Side-chain substitutions in a nanobody against LWR-salt protein

The target is LWR-salt protein from Halolamina.

Target sequence: MKAAYVFEAKFRVEAPGVAFDPNRFETTLRLFAPVPGVEPGAERIDWLFFRDRLWRGEIGDESSLRDAASDWLGVEVVSLSFSELRADEEYLDALKAEIDRDLSRFNAENVDEVLHQYLGSSIHAVDTEAV

Starting nanobody, numbered sequentially along the chain: QVQLVESGGGVVQPGRSLRLSCAASGFTFSNYVMGWYRQAPGKQRELVARITPIAGKTNYADSVKGRFTISRDNSKNTMYLQMNSLKPEDTAVYYCAARDVHEIGGSYGYWGQGTQVTVSS

The predicted pose of the binder on its target:
């Protein structure tokens, strides 16, 4: 199973005393899922990455995720937007099972409602090789 | 076909220097984060240094800061590791690795076969 959270990033290239024209560029970033846990010594995989970071298919706290993207790219990211969760069928089935296991912790009646609340219409089911 | 080929390893005395090279082919080098990893006998493989493709941002393991310098030459599709003030603790197999800068949270996609560095009296 394979999946990625897909983002569009705008970044700036600068040097002291040098003016670039153009100095802003765009790129697509793929964050492979399930996202590894962020806590020290954690062996847990963060299946629910979207819960604290997305709402209705948009980034909630852009500054935190933008800073991470800047570290990943090695340049200053000036804006970051969410495009889609790109995933194969096997991943989507596993994700739904993880949501269902903990459904009472969501303000939702079913798994599909959880996905819609956080990801909106931004789930793109693809074959594994297309992720 | 992707290839990463390390060279420059050898046996040296403590306090001496070595320069490792990693020649890359089969992918667009300027899109890849390049890194050096090492593995001593009985130990886990550890990151030594990495360098990003766009701005050349570097990151080093604490144990090598101030002694080792990573660099890249995109015109030659080659990454280097200058290793100064070598210590017996630096004895390991050194591996070249490459990851597409746009793919986060995945493992390095390509690995070299490694070159042995031995530091002994």
């Amino acid at each position: 199973m394979k999946a990625a959270y897909v983002f569009e990033a705008k970044f700036r290239v600068e040097a002291p005393g040098v003016a670039f024209d153009p100095n802003r560029f765009e790129t697509t970033l793929r964050l492979f899922a399930p996202v590894p846990g962020v806590e020290p010594g954690a062996e847990r995989i963060d299946w629910l990455f979207f819960r604290d970071r997305l709402w209705r298919g948009e980034i909630g706290d852009e500054s935190s995720l933008r800073d991470a993207a800047s570290d990943w790219l090695g340049v200053e990211v000036v804006s970051l937007s969410f495009s889609e969760l790109r995933a194969d069928e096997e991943y989507l089935d596993a994700l739904k099972a993880e949501i269902d296991r903990d459904l009472s912790r969501f303000n939702a009646e079913n798994v599909d409602e959880v996905l819609h609340q956080y990801l909106g219409s931004s789930i793109h089911a693809v074959d594994t090789e297309a992720v | 076909q992707v290839q990463l080929v390390e060279s420059g390893g050898g046996v040296v005395q403590p306090g001496r220097s070595l320069r490792l090279s990693c020649a890359a082919s089969g992918f667009t080098f300027s899109n890849y984060v390049m890194g050096w990893y090492r593995q001593a006998p009985g130990k886990q493989r550890e990151l030594v240094a990495r360098i990003t493709p766009i701005a050349g941002k570097t990151n080093y393991a604490d144990s090598v800061k101030g002694r080792f310098t990573i660099s890249r030459d995109n015109s030659k599709n080659t990454m280097y590791l200058q290793m100064n003030s070598l210590k017996p603790e630096d004895t390991a197999v050194y591996y070249c690795a490459a990851r597409d800068v746009h793919e986060i949270g995945g493992s390095y996609g390509y690995w070299g076969q490694g070159t042995q560095v031995t530091v002994s009296s």

All structures and outcomes here are computed rather than measured, so read each effect on binding as a prediction.

1. Problem: If the E103D variant were made, would it lose grip on the target? Solution: Yes, its predicted grip is looser than that of the starting design, our first reference. In the binder's CDR3 loop, Glu103 forms a salt bridge with target Arg30 and lies against Phe32 on the same strand. Aspartate keeps the charge but is one carbon shorter, and the variant has no reliable pose, so reach may matter.

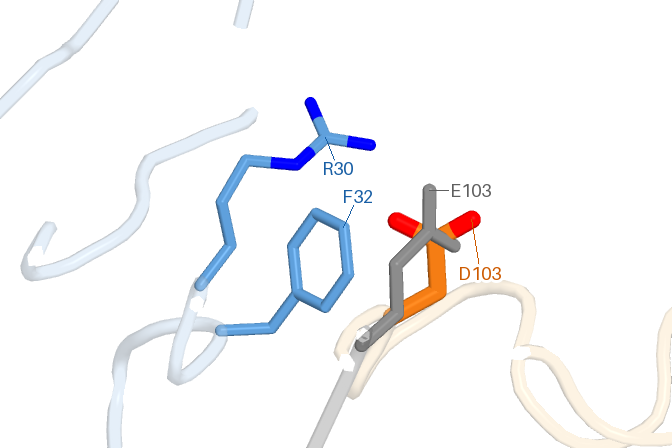
E103D overlaid on the reference pose near target Arg30 and Phe32, with the old side chain gray, the new one orange and target residues blue. Here and below, any dashes link polar atoms that lie close in one sampled model; a bond that most other predictions lack is treated as absent in the text.

2. Problem: Does E103Q improve or worsen binding? Solution: It worsens predicted binding. Glutamine matches glutamate's length but cannot form a salt bridge with target Arg30, and the binder's placement becomes uncertain. Together, these two rounds suggest that both charge and length count in this design.

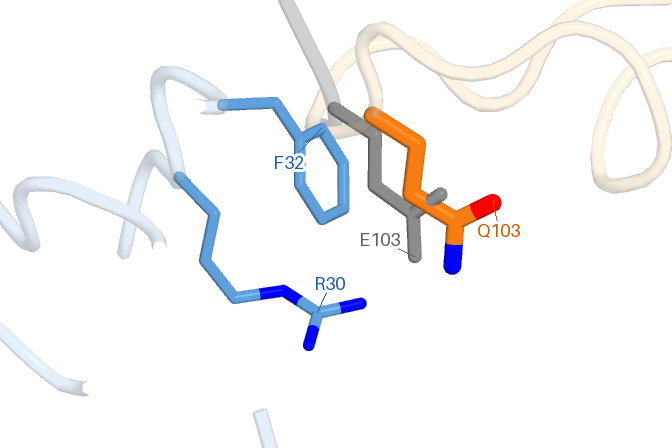
E103Q overlaid on the reference pose, with target Arg30 and Phe32.

3. Problem: Would you expect A55V to destabilise the complex? Solution: No, its predicted stability stays about the same. Ala55 in CDR2 only grazes target Gly74 and Val75, whereas valine rests against Val75. The added contact brings no clear benefit, and the reference keeps alanine.

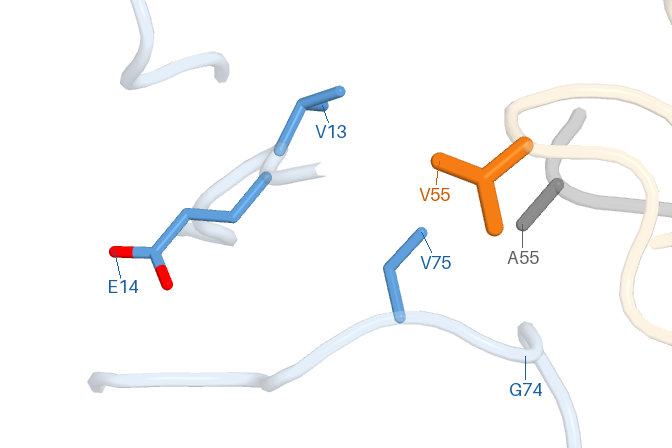
A55V beside target Val13, Glu14, Gly74 and Val75.

4. Problem: Would K57V strengthen the binder's grip? Solution: No, the modelled grip weakens. Lys57 in CDR2 pairs with the negative charge of target Asp71 and leans on Gly74. Valine is short and uncharged, which may be why no dependable arrangement emerges.

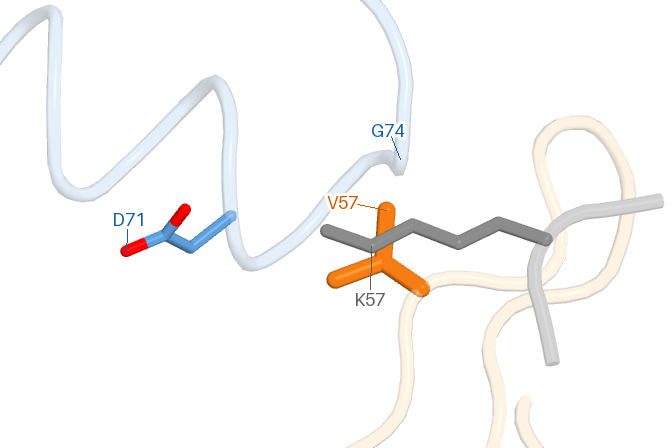
K57V beside target Asp71 and Gly74.

5. Problem: True or false: I104P would cost the binder some binding. Solution: True, binding is predicted to fall. Ile104 in CDR3 makes backbone hydrogen bonds with target Arg30 and Phe32, and touches target Leu31 and Trp72. The proline variant cannot be placed with confidence. Proline lacks an amide hydrogen and restricts the backbone, so it probably disrupts the pairing with the target strand.

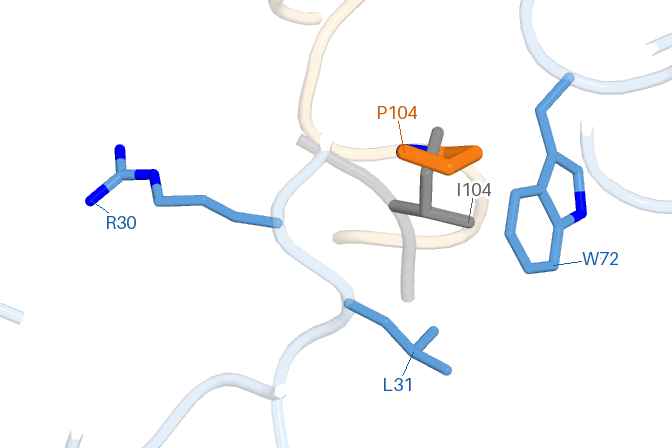
I104P overlaid on the reference pose, with target Arg30, Leu31 and Trp72.

6. Problem: Assuming the I104F variant were built, would it beat the reference? Solution: Most likely, yes; its predicted binding is stronger. Phe104 keeps the backbone bond to target Arg30, loses the one to Phe32, and meets Ala68, Ala69 and Trp72 on the target helix. Binder Val33 and Arg99 now touch Trp72, and binder Val101 gains a backbone hydrogen bond to it, although binder His102 loses its packing against target Thr27. The larger ring plausibly fills the nonpolar space between strand and helix better. I104F is carried forward as the reference.

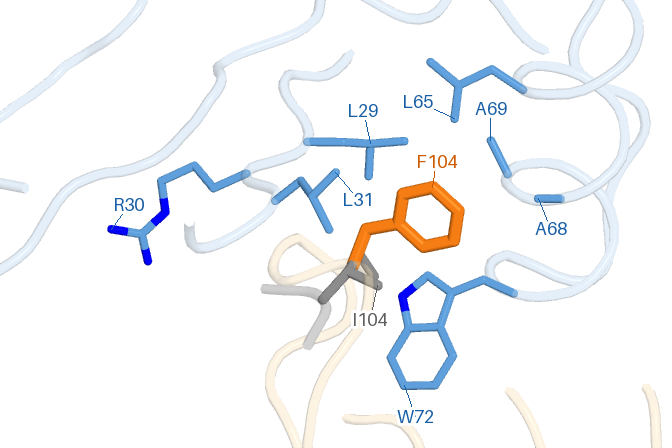
I104F among target Leu29, Arg30, Leu31, Leu65, Ala68, Ala69 and Trp72.

7. Problem: If the F104Y variant were made, would it lose grip? Solution: Yes, its predicted grip loosens sharply. Phe104 sits against target Ala68, Ala69 and Trp72, while the tyrosine variant has no trustworthy pose. The only addition is a hydroxyl, which may find neither room nor a hydrogen-bonding partner there.

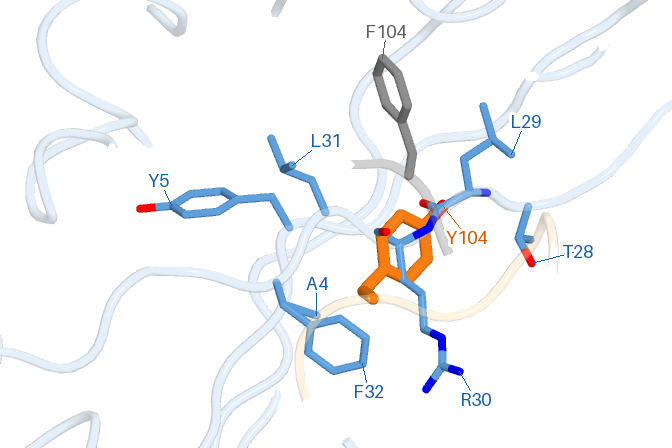
F104Y overlaid on the reference pose, with target Ala4, Tyr5 and Thr28 through Phe32.

8. Problem: Can you tell whether R50L improves or worsens binding? Solution: It greatly worsens computed binding. Arg50 in CDR2 lies against target Trp72, and with leucine the complex is poorly defined. Arginine's long, positively charged side chain can interact favorably with an aromatic ring, and leucine may be unable to replace that.

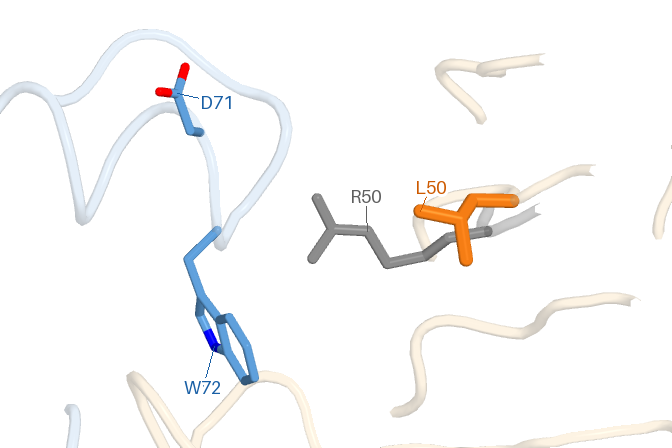
R50L beside target Asp71 and Trp72.

9. Problem: Would you expect I54D to destabilise the complex? Solution: Yes, the predicted destabilisation is large. Ile54 in CDR2 covers target Phe11 and Val75, and the aspartate variant finds no convincing fit. Pressing a charge against this hydrophobic patch is probably costly.

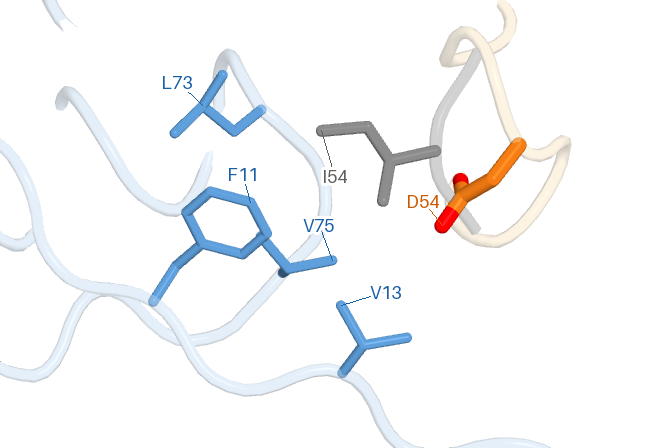
I54D overlaid on the reference pose, with target Phe11, Val13, Leu73 and Val75.

10. Problem: Would R50F strengthen the grip? Solution: No, it is expected to weaken it. Phenylalanine could in principle take over arginine's contact with target Trp72, but no reliable pose supports this. Both nonpolar substitutions fall short, suggesting that arginine's charge or reach matters.

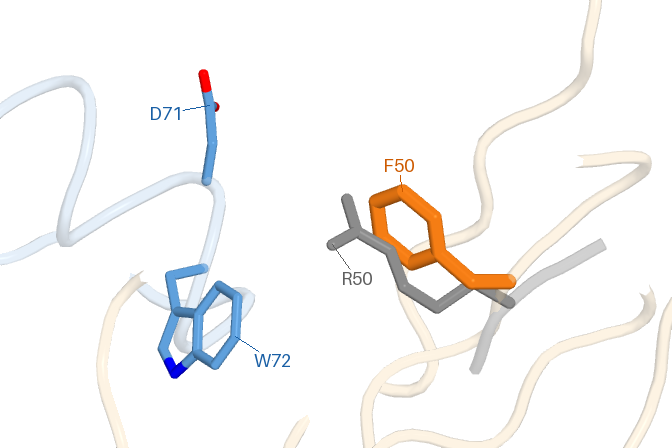
R50F beside target Asp71 and Trp72.

11. Problem: True or false: H102F would cost the binder some binding. Solution: True, and the predicted loss is large. His102 in CDR3 hydrogen-bonds to target Thr27 and pairs backbone to backbone with target Arg30. With phenylalanine, the binding geometry is uncertain. Its larger ring lacks histidine's nitrogens, so loss of the Thr27 bond is a plausible cause.

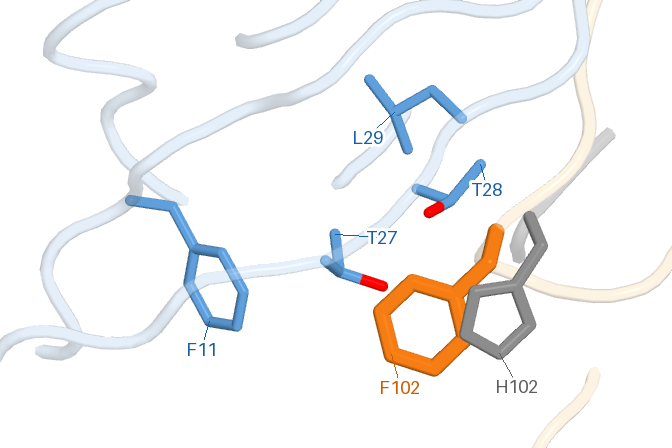
H102F beside target Phe11, Thr27, Thr28 and Leu29.

12. Problem: If built, would the E103N variant beat the reference? Solution: Probably not; it is predicted to fall far short. Glu103 still forms its salt bridge with target Arg30 and touches Phe32 in this reference. Asparagine gives up both charge and length, and the variant has no well-defined placement, consistent with rounds 1 and 2.

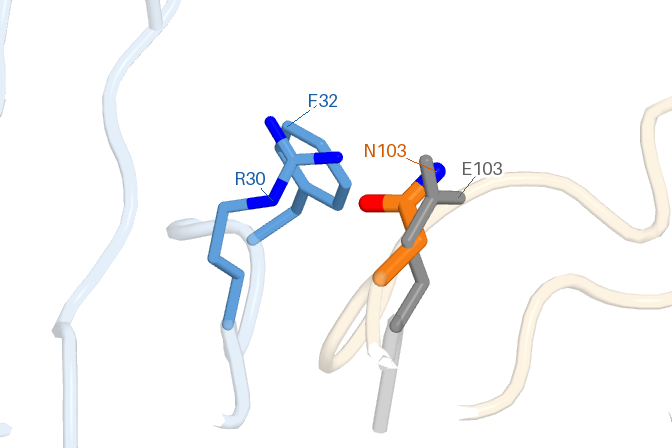
E103N overlaid on the reference pose, with target Arg30 and Phe32.

13. Problem: If the V33F variant were made, would it lose grip? Solution: Yes, its modelled grip is much looser. Val33 in CDR1 rests against target Trp72. Phenylalanine may crowd this spot, though without a credible pose for the variant, that remains an inference.

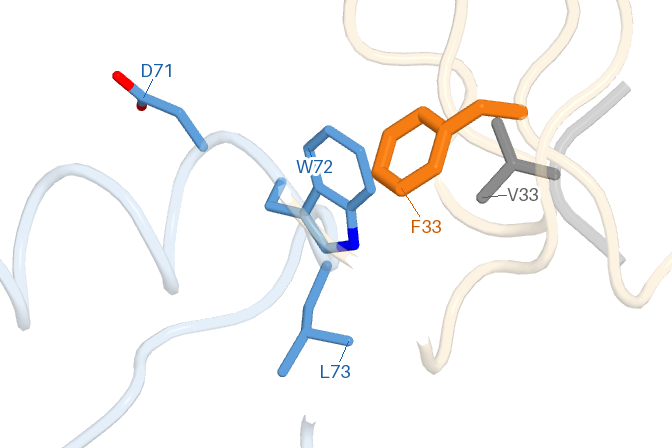
V33F beside target Asp71, Trp72 and Leu73.

14. Problem: Does K57L improve or worsen binding? Solution: It worsens predicted binding severely. Lys57 supplies a salt bridge to target Asp71 and a contact with Gly74, while the leucine variant cannot be positioned reliably. As with valine, a shorter nonpolar side chain seems a poor match beside the acidic residue.

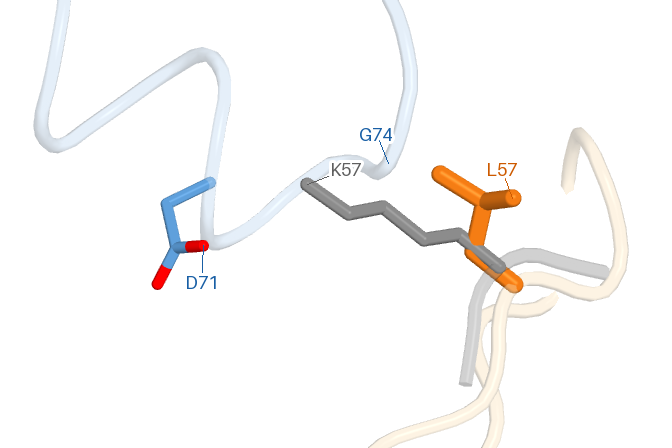
K57L beside target Asp71 and Gly74.

15. Problem: Would you expect T52Y to destabilise the complex? Solution: No, the complex is predicted to be far more stable. Thr52 in CDR2 touches target Leu73 and Gly74 at the end of the helix. Tyrosine keeps both contacts and adds a hydrogen bond to the backbone of target Asp71, probably thanks to its longer reach. Elsewhere, binder His102 regains its packing against target Thr27, and binder Phe104 reaches target Leu65. Binder Val33 loses contact with target Trp72, and binder Glu103 loses its salt bridge. T52Y joins I104F in the reference.

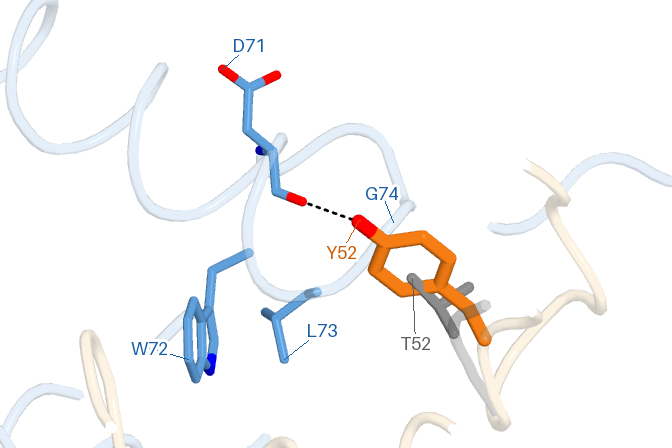
T52Y beside target Asp71, Trp72, Leu73 and Gly74.

16. Problem: Would V101I strengthen the grip? Solution: No, computed binding stays roughly where it is. Either residue at this CDR3 position makes a backbone hydrogen bond to target Trp72 and touches Leu73. The extra carbon finds no new partner, and valine stays.

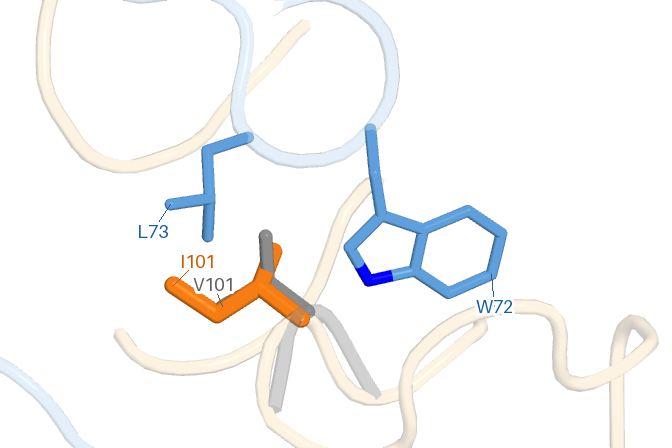
V101I beside target Trp72 and Leu73.

17. Problem: True or false: R99N would cost the binder some binding. Solution: True, predicted binding drops steeply. Both arginine and asparagine at this CDR3 position touch target Trp72. Binder Glu103 recovers its salt bridge with target Arg30, while binder Phe104 loses a contact with target Leu31. These shifts do not readily explain so large a drop, though arginine may suit the tryptophan ring better.

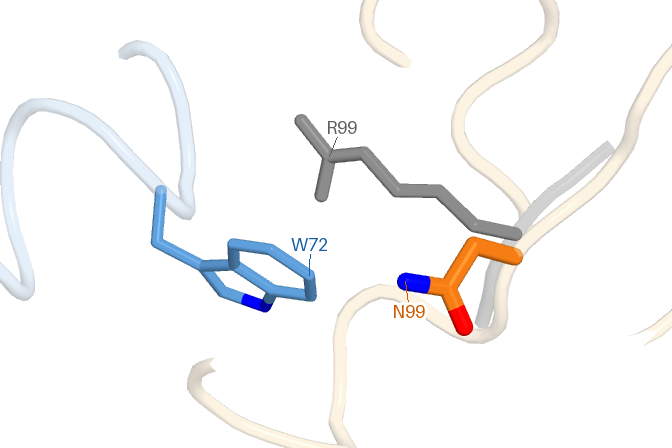
R99N beside target Trp72.

The best design overall is I104F+T52Y, with a confidently modelled interface and far better predicted binding than the start.

Final sequence: QVQLVESGGGVVQPGRSLRLSCAASGFTFSNYVMGWYRQAPGKQRELVARIYPIAGKTNYADSVKGRFTISRDNSKNTMYLQMNSLKPEDTAVYYCAARDVHEFGGSYGYWGQGTQVTVSS

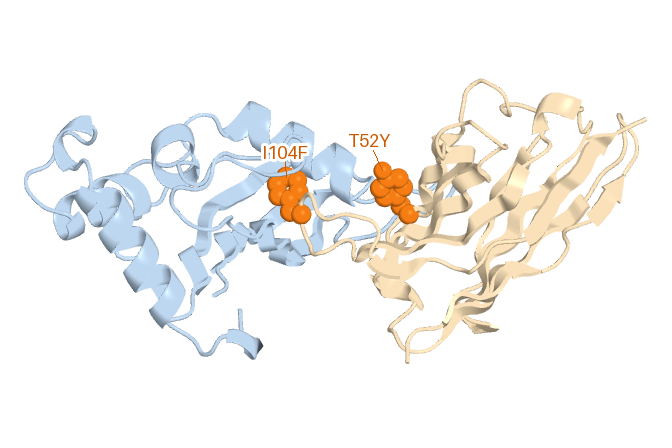
The whole final complex, with the target pale blue, the binder pale orange and the I104F+T52Y side chains as orange spheres.

The predictions favor a binder whose CDR3 pairs with the target strand at Arg30 and fills the nonpolar space beside the helix. Phenylalanine is the best residue tried at binder position 104, where it finally contacts target Leu29, Leu31, Leu65, Ala68, Ala69 and Trp72. Around it, the models favor histidine at 102 for hydrogen bonding to target Thr27, arginine at 99 against target Trp72, and valine or isoleucine at 101. In CDR2, they favor tyrosine at 52 to reach the backbone of target Asp71, and a hydrophobic residue at 54 over target Phe11 and Val75. Position 55 accepts alanine or valine.

Binder Arg50, Lys57 and Glu103 also outperform every replacement modelled. Those comparisons precede T52Y, however, and the final interface shows neither the Lys57 nor the Glu103 salt bridge, so charge pairing may be only part of their value.

The predictions disfavor proline or tyrosine at binder position 104, aspartate at 54, phenylalanine at 33 or 102, nonpolar replacements at 50 or 57, asparagine at 99, and shorter or neutral stand-ins for glutamate at 103.